# Nanobody substitutions against a TetR family transcriptional regulator

The target is a TetR family transcriptional regulator from Sandaracinus amylolyticus: MVEMLEASRDALVATATRAVDREPLQGAPSYSRDDLAQMVDGFLHVLRERADARSDDAYEFYIDTVIPGLVAQGSSPESIVHGTVAWCARVMVLATRGLPHPDDTVELDWLAAFFAGYVRDIANSAFRAARK

The starting nanobody, numbered sequentially rather than by an antibody scheme, is: QVQLQESGGGLVQPGGSLRLSCAASGFTVSEAHMRWYRQAPGEEREFVAFIMISGGYTNYADSVKGRFTISRDNGKNTLYLQMNSLKPEDTAVYFCVALLRDFRLSWGQGTQVTVSS

Computed backbone of the complex, before any changes:
């Protein structure tokens, strides 16, 4: 499953790049093609770690430390959440179109559950940091 | 190949100071989020200090705030931890950790700091 998503990496990066070129996210930083490729690589890395039942240390490092840092540097929690949801939605569309078996709801359900948790964790971290 | 190597640990008296260094190779320290952790014998790893990839944000554990300073020198590709007003409870192995752009973590080997009279 994750191996299939990893094999779709270049298609995910290319489609994300085109989507950002058409509809830049308001209130979020401008993302270069290299930034989007790194986001895809980071996303695939976390998925691989989760699928292999390995440590979530990189994910927790990002949620617990980096997200509060973005808020402290002036990013609003609302803009962080909006950018996260928009990214997750675009990746879900790309994953659905790029999968060899578009009717495989097990893979899509697993990815959707990951995104729901990711959006929740991002939101909790960002709004908690803003209250301090 | 990504590598981190700590140095500068040692034995120091209470109230003393040490400066830890973490030399990076295989990546540029300005291109990673970096943290210091410490671990005392029989205890879990404890967060000490954090510097964000941009360098504009730092954060500290409450137990070290005001005494420790995290910094980096991009020209030497090195992360630092300046530790002042050291206490016996600061005795631990100190590790530097990098979160790379592709979300891989890299750990150093650790350097021992012992605060004892």
């Amino acid at each position: 499953m994750v191996e299939m998503l990893e094999a779709s990496r270049d298609a995910l990066v290319a489609t994300a790049t085109r989507a950002v070129d058409r509809e830049p996210l308001q209130g979020a930083p401008s993302y270069s093609r290299d930034d989007l490729a790194q986001m895809v690589d980071g996303f695939l890395h976390v998925l691989r770690e989760r699928a292999d039942a390995r440590s979530d240390d990189a994910y927790e490092f990002y949620i617990d430390t980096v997200i509060p840092g973005l808020v402290a540097q002036g990013s609003s929690p609302e803009s962080i959440v909006h950018g996260t949801v928009a990214w997750c939605a675009r990746v879900m569309v790309l994953a659905t179109r790029g999968l060899p078996h578009p009717d495989d709801t097990v893979e899509l359900d697993w990815l959707a559950a990951f995104f729901a948790g990711y959006v929740r964790d991002i939101a909790n971290s960002a709004f908690r940091a803003a209250r301090k | 190949q990504v590598q981190l190597q700590e140095s500068g640990g040692g034995l120091v008296q209470p109230g003393g100071s040490l400066r830890l260094s973490c030399a990076a190779s295989g990546f540029t320290v300005s291109e990673a989020h970096m943290r210091w952790y410490r671990q005392a014998p029989g205890e879990e790893r404890e967060f000490v200090a954090f510097i964000m990839i941009s360098g504009g944000y730092t954060n500290y554990a409450d137990s070290v705030k005001g005494r420790f300073t995290i910094s980096r020198d991009n020209g030497k590709n090195t992360l630092y931890l300046q530790m002042n007003s050291l206490k016996p409870e600061d005795t631990a192995v100190y590790f530097c950790v990098a979160l790379l752009r592709d979300f891989r973590l890299s750990w150093g080997q650790g350097t021992q700091v012992t605060v004892s009279s």

Every structure and binding effect here is computed, not measured.

## S to N at position 54

If this CDR2 substitution were made, would predicted binding suffer? No, it would hold steady. The binder's S54 hydrogen-bonds to target Q73, while N54 finds no lasting partner, so that bond appears dispensable. The starting design remains the running best.

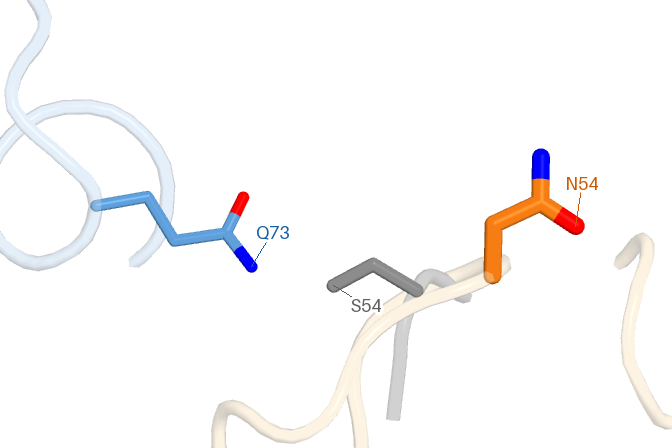
S to N at position 54 beside target Q73, with the old side chain gray, the new one orange and target residues blue. These views use one predicted model apiece and draw its polar contacts as dashes; the description keeps to bonds found in a majority of the models.

## F to I at position 50

Suppose this CDR2 substitution were present. Would the nanobody be a poorer predicted binder? Yes, a far poorer one. Its F50 rests against target F61, T65 and V66, and with I50 no reliable complex emerges. Isoleucine, smaller and branched near the backbone, may fit this helical surface badly.

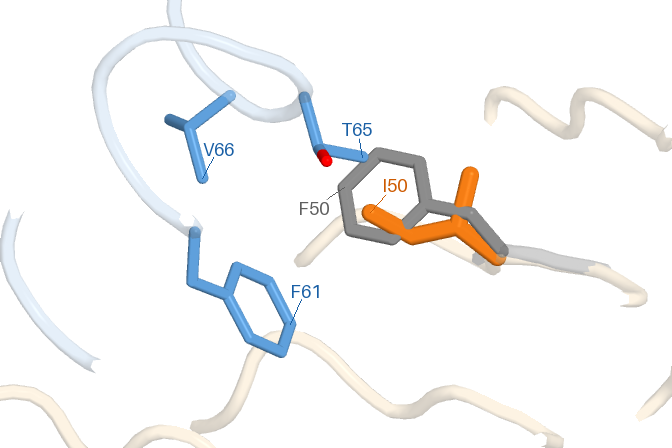
F to I at position 50, overlaid on the earlier pose, with target F61, T65 and V66.

## L to G at position 99

Can this CDR3 variant out-bind the running best in prediction? No, it falls far short. The binder's L99 nestles against target A58, F61 and Y62. Glycine removes that hydrophobic side chain and may loosen the loop, and the variant's placement becomes uncertain.

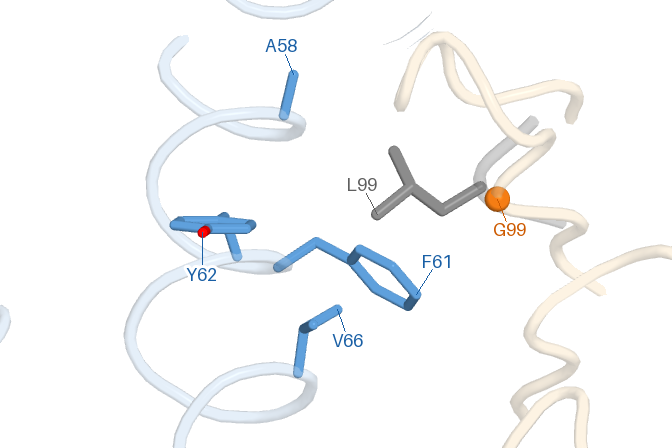
L to G at position 99, with target A58, F61, Y62 and V66.

## R to Q at position 101

Would ordering this CDR3 variant give me a better predicted binder? No, an equivalent one. Both side chains touch target Q38, so the positive charge seems to add little in this design. The running best is unchanged.

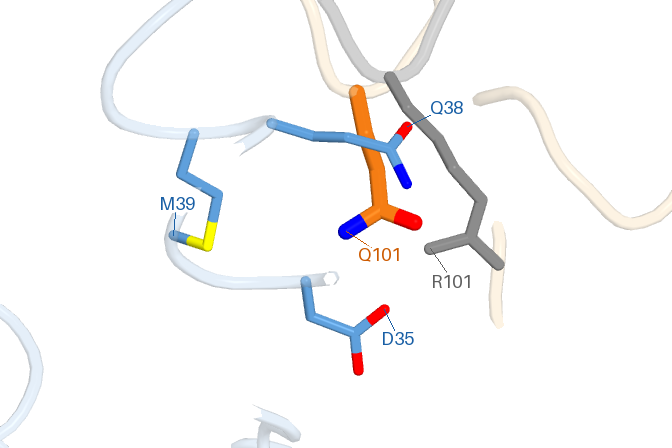
R to Q at position 101, with target D35, Q38 and M39.

## M to F at position 52, S to N at 54, L to G at 100 and L to I at 105

Does this CDR2 and CDR3 set help, hurt or leave predicted binding alone? It is neutral, and is not kept. The binder's F52 adds target P29 and Q73 to methionine's partners, G69 and L70, while N54 only grazes the surface. Position 100 makes no steady contact either way, and I105 keeps target D57 but loses A58 and F61. Gains and losses may cancel.

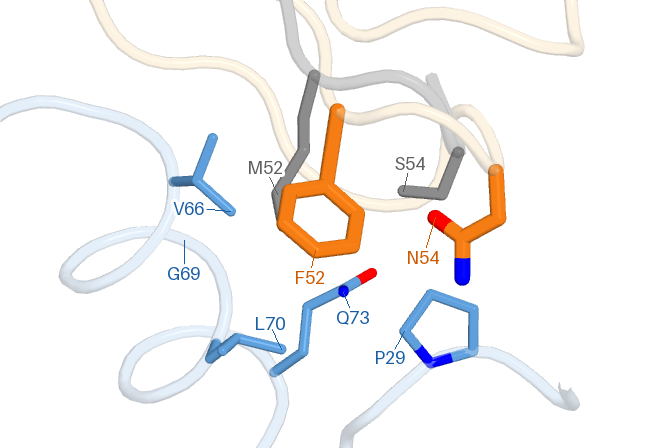
M to F at position 52 and S to N at 54, with target P29, V66, G69, L70 and Q73.

## H to F at position 33, M to F at 52, S to N at 54 and G to D at 56

If these CDR1 and CDR2 substitutions were made, would predicted binding suffer? Yes, it would, and the complex becomes uncertain. The binder's H33 originally meets target F61 and V66, and G56 skims Q73. Because the previous variant tolerates F52 and N54, suspicion falls on F33 or D56, though neither is isolated.

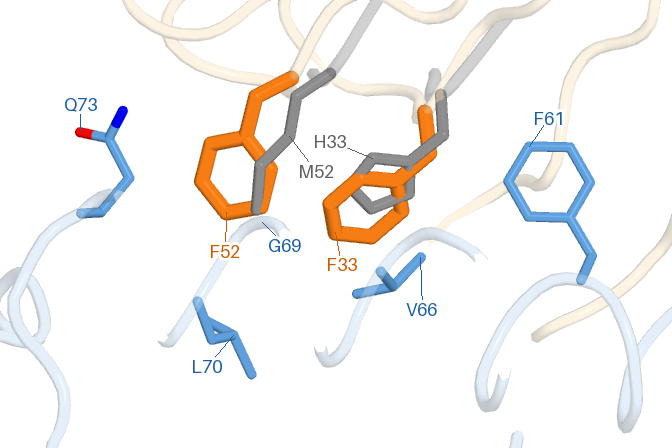
M to F at position 52 and H to F at 33, with target F61, V66, G69, L70 and Q73.

## L to I at position 105

Suppose this CDR3 substitution stood alone. Would the nanobody be a poorer predicted binder? No, a better one, and it becomes the running best. Its I105 keeps target D57 and A58 but loses F61. Meanwhile, binder M52 gains target V66 and Q73, and binder F103 gains H45, suggesting that the whole nanobody settles more snugly.

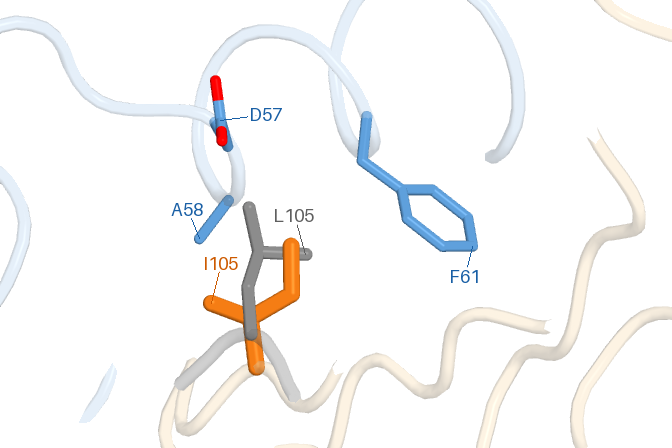
L to I at position 105, with target D57, A58 and F61.

## Y to H at position 57

Can this CDR2 variant out-bind the running best in prediction? No, it falls far short, with no dependable docking. The binder's Y57 lies across target G69, A72 and Q73. Glycine and alanine leave a flat patch that a smaller, more polar ring probably covers poorly.

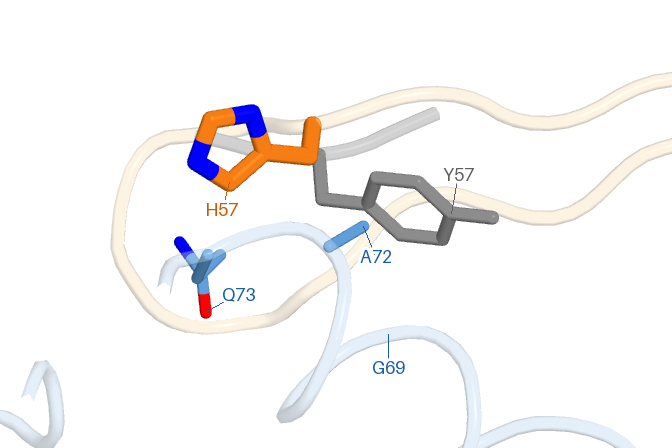
Y to H at position 57, overlaid on the earlier pose, with target G69, A72 and Q73.

## D to R at position 102

Would ordering this CDR3 variant give me a better predicted binder? No, a much worse one, whose position on the target is unresolved. The binder's D102 touches target Q38. Arginine reverses the charge and adds bulk, either of which could upset the loop.

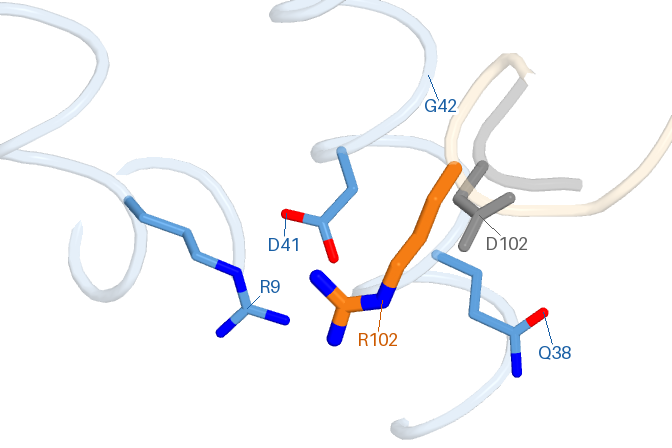
D to R at position 102, overlaid on the earlier pose, with target R9, Q38, D41 and G42.

## R to K at position 35, F to Y at 50, L to F at 99 and R to S at 101

Does this set, spanning all three CDRs, help, hurt or leave predicted binding alone? It hurts badly, leaving no trustworthy complex. It disturbs binder R35's hydrogen bond to target T65, the packing of binder F50 and L99 around target F61, and a salt bridge that binder R101 now makes with target D35. No single substitution can be blamed.

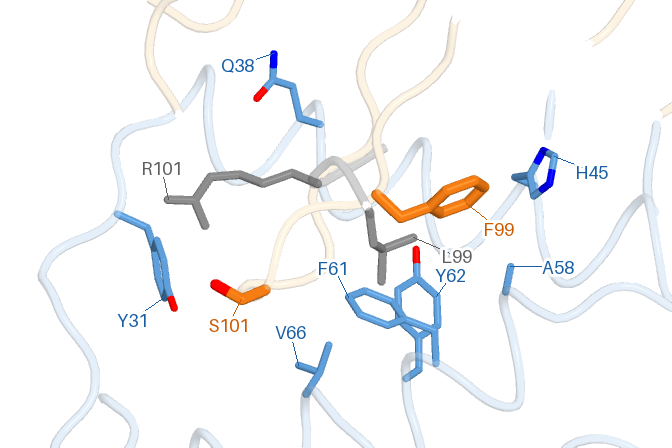
L to F at position 99 and R to S at 101, with target Y31, Q38, H45, A58, F61, Y62 and V66.

## L to I at position 99

If this CDR3 substitution were made, would predicted binding suffer? Yes, severely, and no convincing fit is found. Isoleucine matches leucine in size but branches earlier, so the hollow formed by target A58, F61 and Y62 seems to demand shape as well as hydrophobicity.

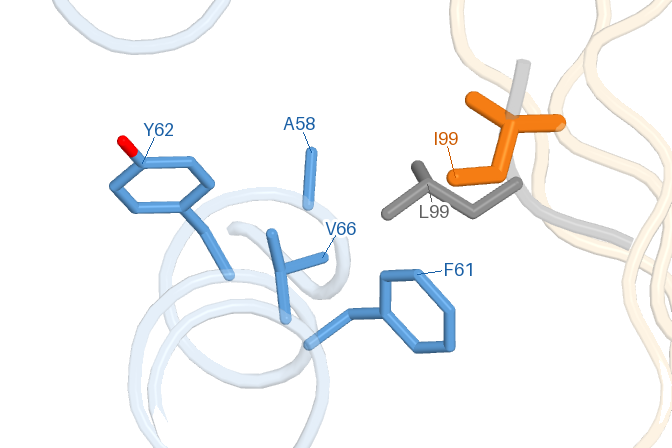
L to I at position 99, with target A58, F61, Y62 and V66.

## R to A at position 35

Suppose this CDR1 substitution were present. Would the nanobody be a poorer predicted binder? No, a far better one, and the new running best. Its A35 still touches target F61 but gives up arginine's hydrogen bond to T65. The binder's framework steps in: Y37 meets F61 and hydrogen-bonds to T65, and F47 rests against T65. Removing bulk apparently lets these rings approach, outweighing contacts lost by binder H33, M52 and S54.

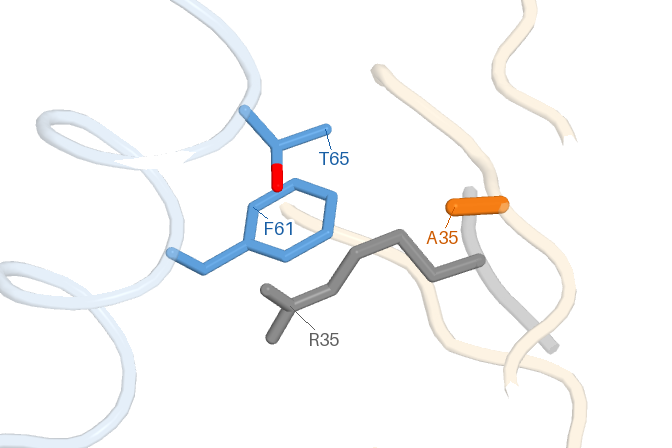
R to A at position 35, with target F61 and T65.

## H to Y at position 33, F to L at 50, D to N at 102 and F to M at 103

Can this variant, altered in all three CDRs, out-bind the running best in prediction? Yes, it can, and all four substitutions carry forward. The binder's Y33 keeps target V66, L50 retains only T65, and N102 brushes Q38, D41, G42 and H45. Binder M103 holds target G42, V46, A58 and Y62 but drops H45 and Y59, while binder N59 gains A72. These contacts do not clearly explain the improvement, and no substitution earns individual credit.

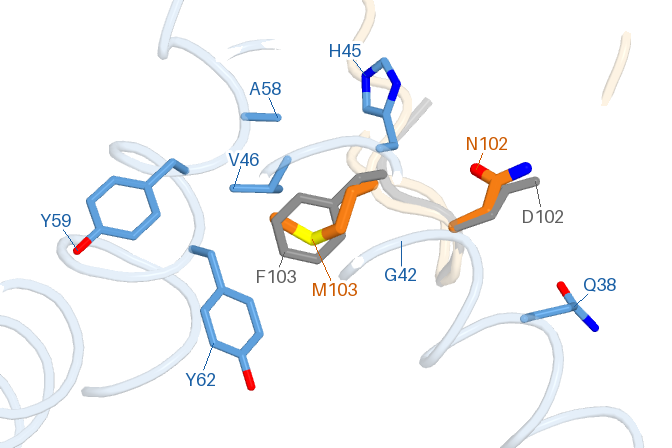
F to M at position 103 and D to N at 102, with target Q38, G42, H45, V46, A58, Y59 and Y62.

## N to L at position 102

Would ordering this CDR3 variant give me a better predicted binder? No, a much worse one. Its L102 presses against target D41, and the backbone of binder M103 gains a hydrogen bond to H45. However, binder R101 loses its salt bridge to target D35, and binder W107 its hydrogen bond to D57. As with arginine, a bulkier residue here may displace the loop.

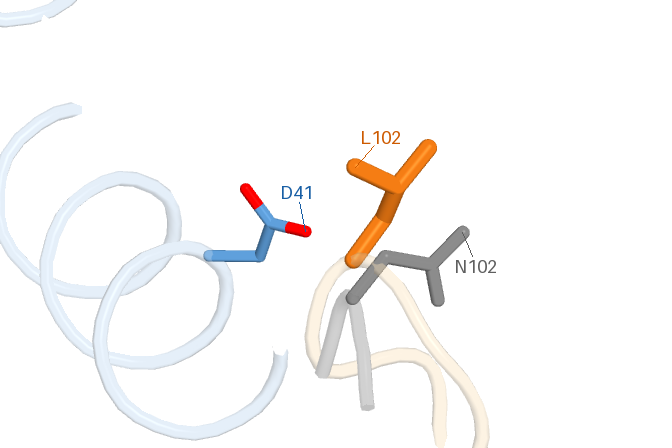
N to L at position 102, with the old binder overlaid on the new pose, beside target D41.

## L to H at position 50

Does this CDR2 substitution help, hurt or leave predicted binding alone? It hurts greatly, and the docking turns unreliable. The binder's L50 sits against target T65, where a polar ring may be costly to bury. Given the earlier isoleucine result, both shape and hydrophobicity probably matter.

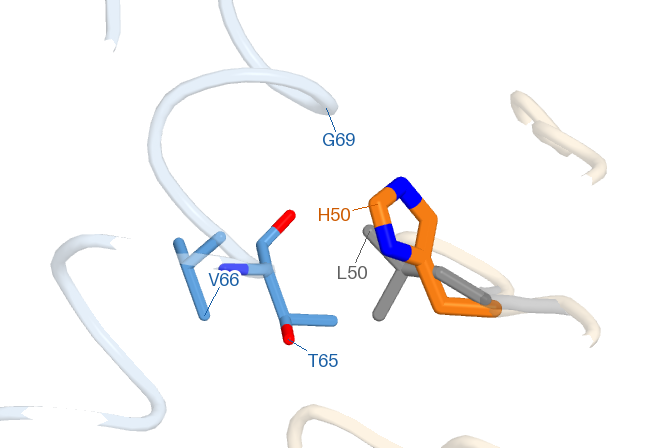
L to H at position 50, overlaid on the earlier pose, with target T65, V66 and G69.

## R to N at position 101

If this CDR3 substitution were made, would predicted binding suffer? Yes, it would. The binder's R101 touches target Q38 and M39 and forms a salt bridge with D35, whereas N101 reaches only M39. Glutamine's earlier tie comes from a design without that bridge, so length, charge or both may matter here.

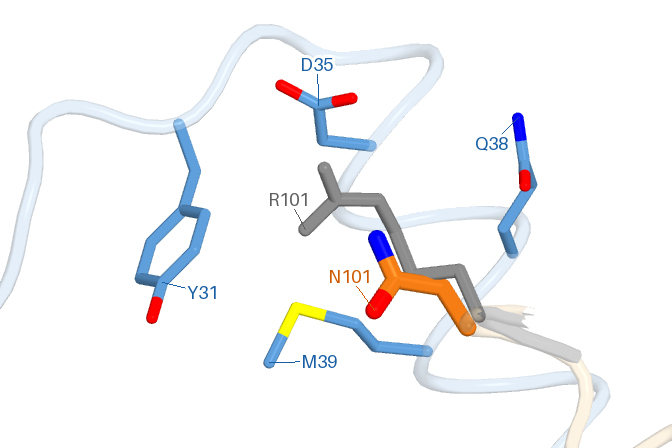
R to N at position 101, with target Y31, D35, Q38 and M39.

## L to V at position 99

Suppose this CDR3 substitution were present. Would the nanobody be a poorer predicted binder? Yes, a far poorer one. Its V99 keeps target F61 but loses A58 and Y62, probably underfilling the hollow. Binder Y33 gains F61, but binder N59, I105 and W107 all lose contacts.

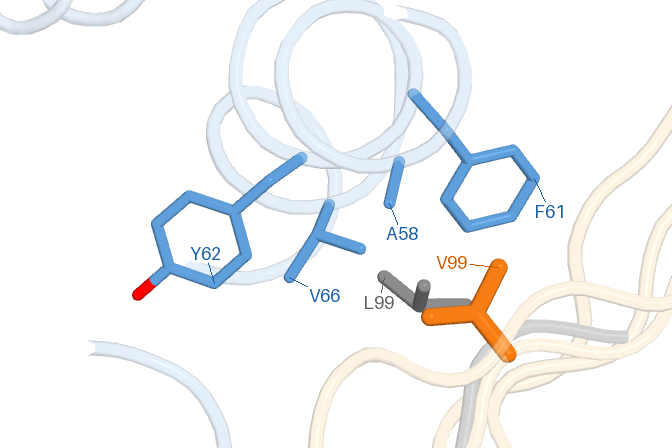
L to V at position 99, with target A58, F61, Y62 and V66.

## What this target wants from a binder

The best design overall carries Y33, A35, L50, N102, M103 and I105, and is predicted to bind far better than the start, with a confidently modelled interface.

Its sequence is: QVQLQESGGGLVQPGGSLRLSCAASGFTVSEAYMAWYRQAPGEEREFVALIMISGGYTNYADSVKGRFTISRDNGKNTLYLQMNSLKPEDTAVYFCVALLRNMRISWGQGTQVTVSS

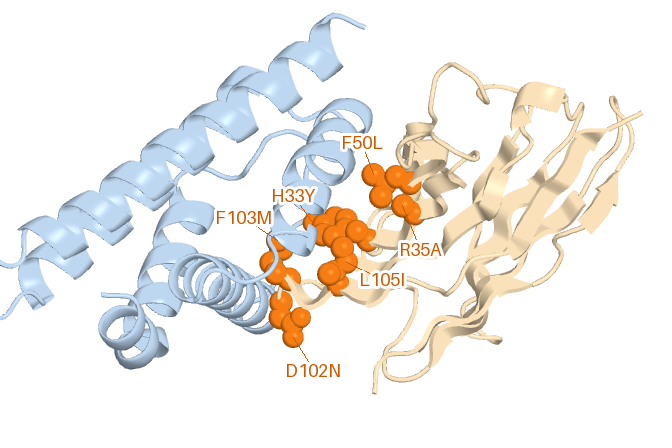
The final complex, with the target pale blue, the binder pale orange and side chains that differ from the start as orange spheres.

The predictions favor hydrophobic packing around target A58, F61 and Y62, supplied by leucine at binder position 99, isoleucine at 105, and methionine or phenylalanine at 103. They favor alanine at 35, which appears to let binder Y37 and F47 reach target T65. Further along that helix, they favor leucine or phenylalanine at binder position 50 and tyrosine at 57. At the polar edges, binder R101 pairs with target D35 and binder W107 with target D57, while position 102 suits a small polar side chain.

The predictions argue against glycine, isoleucine or valine at 99, isoleucine or histidine at 50, histidine at 57, asparagine at 101, and arginine or leucine at 102.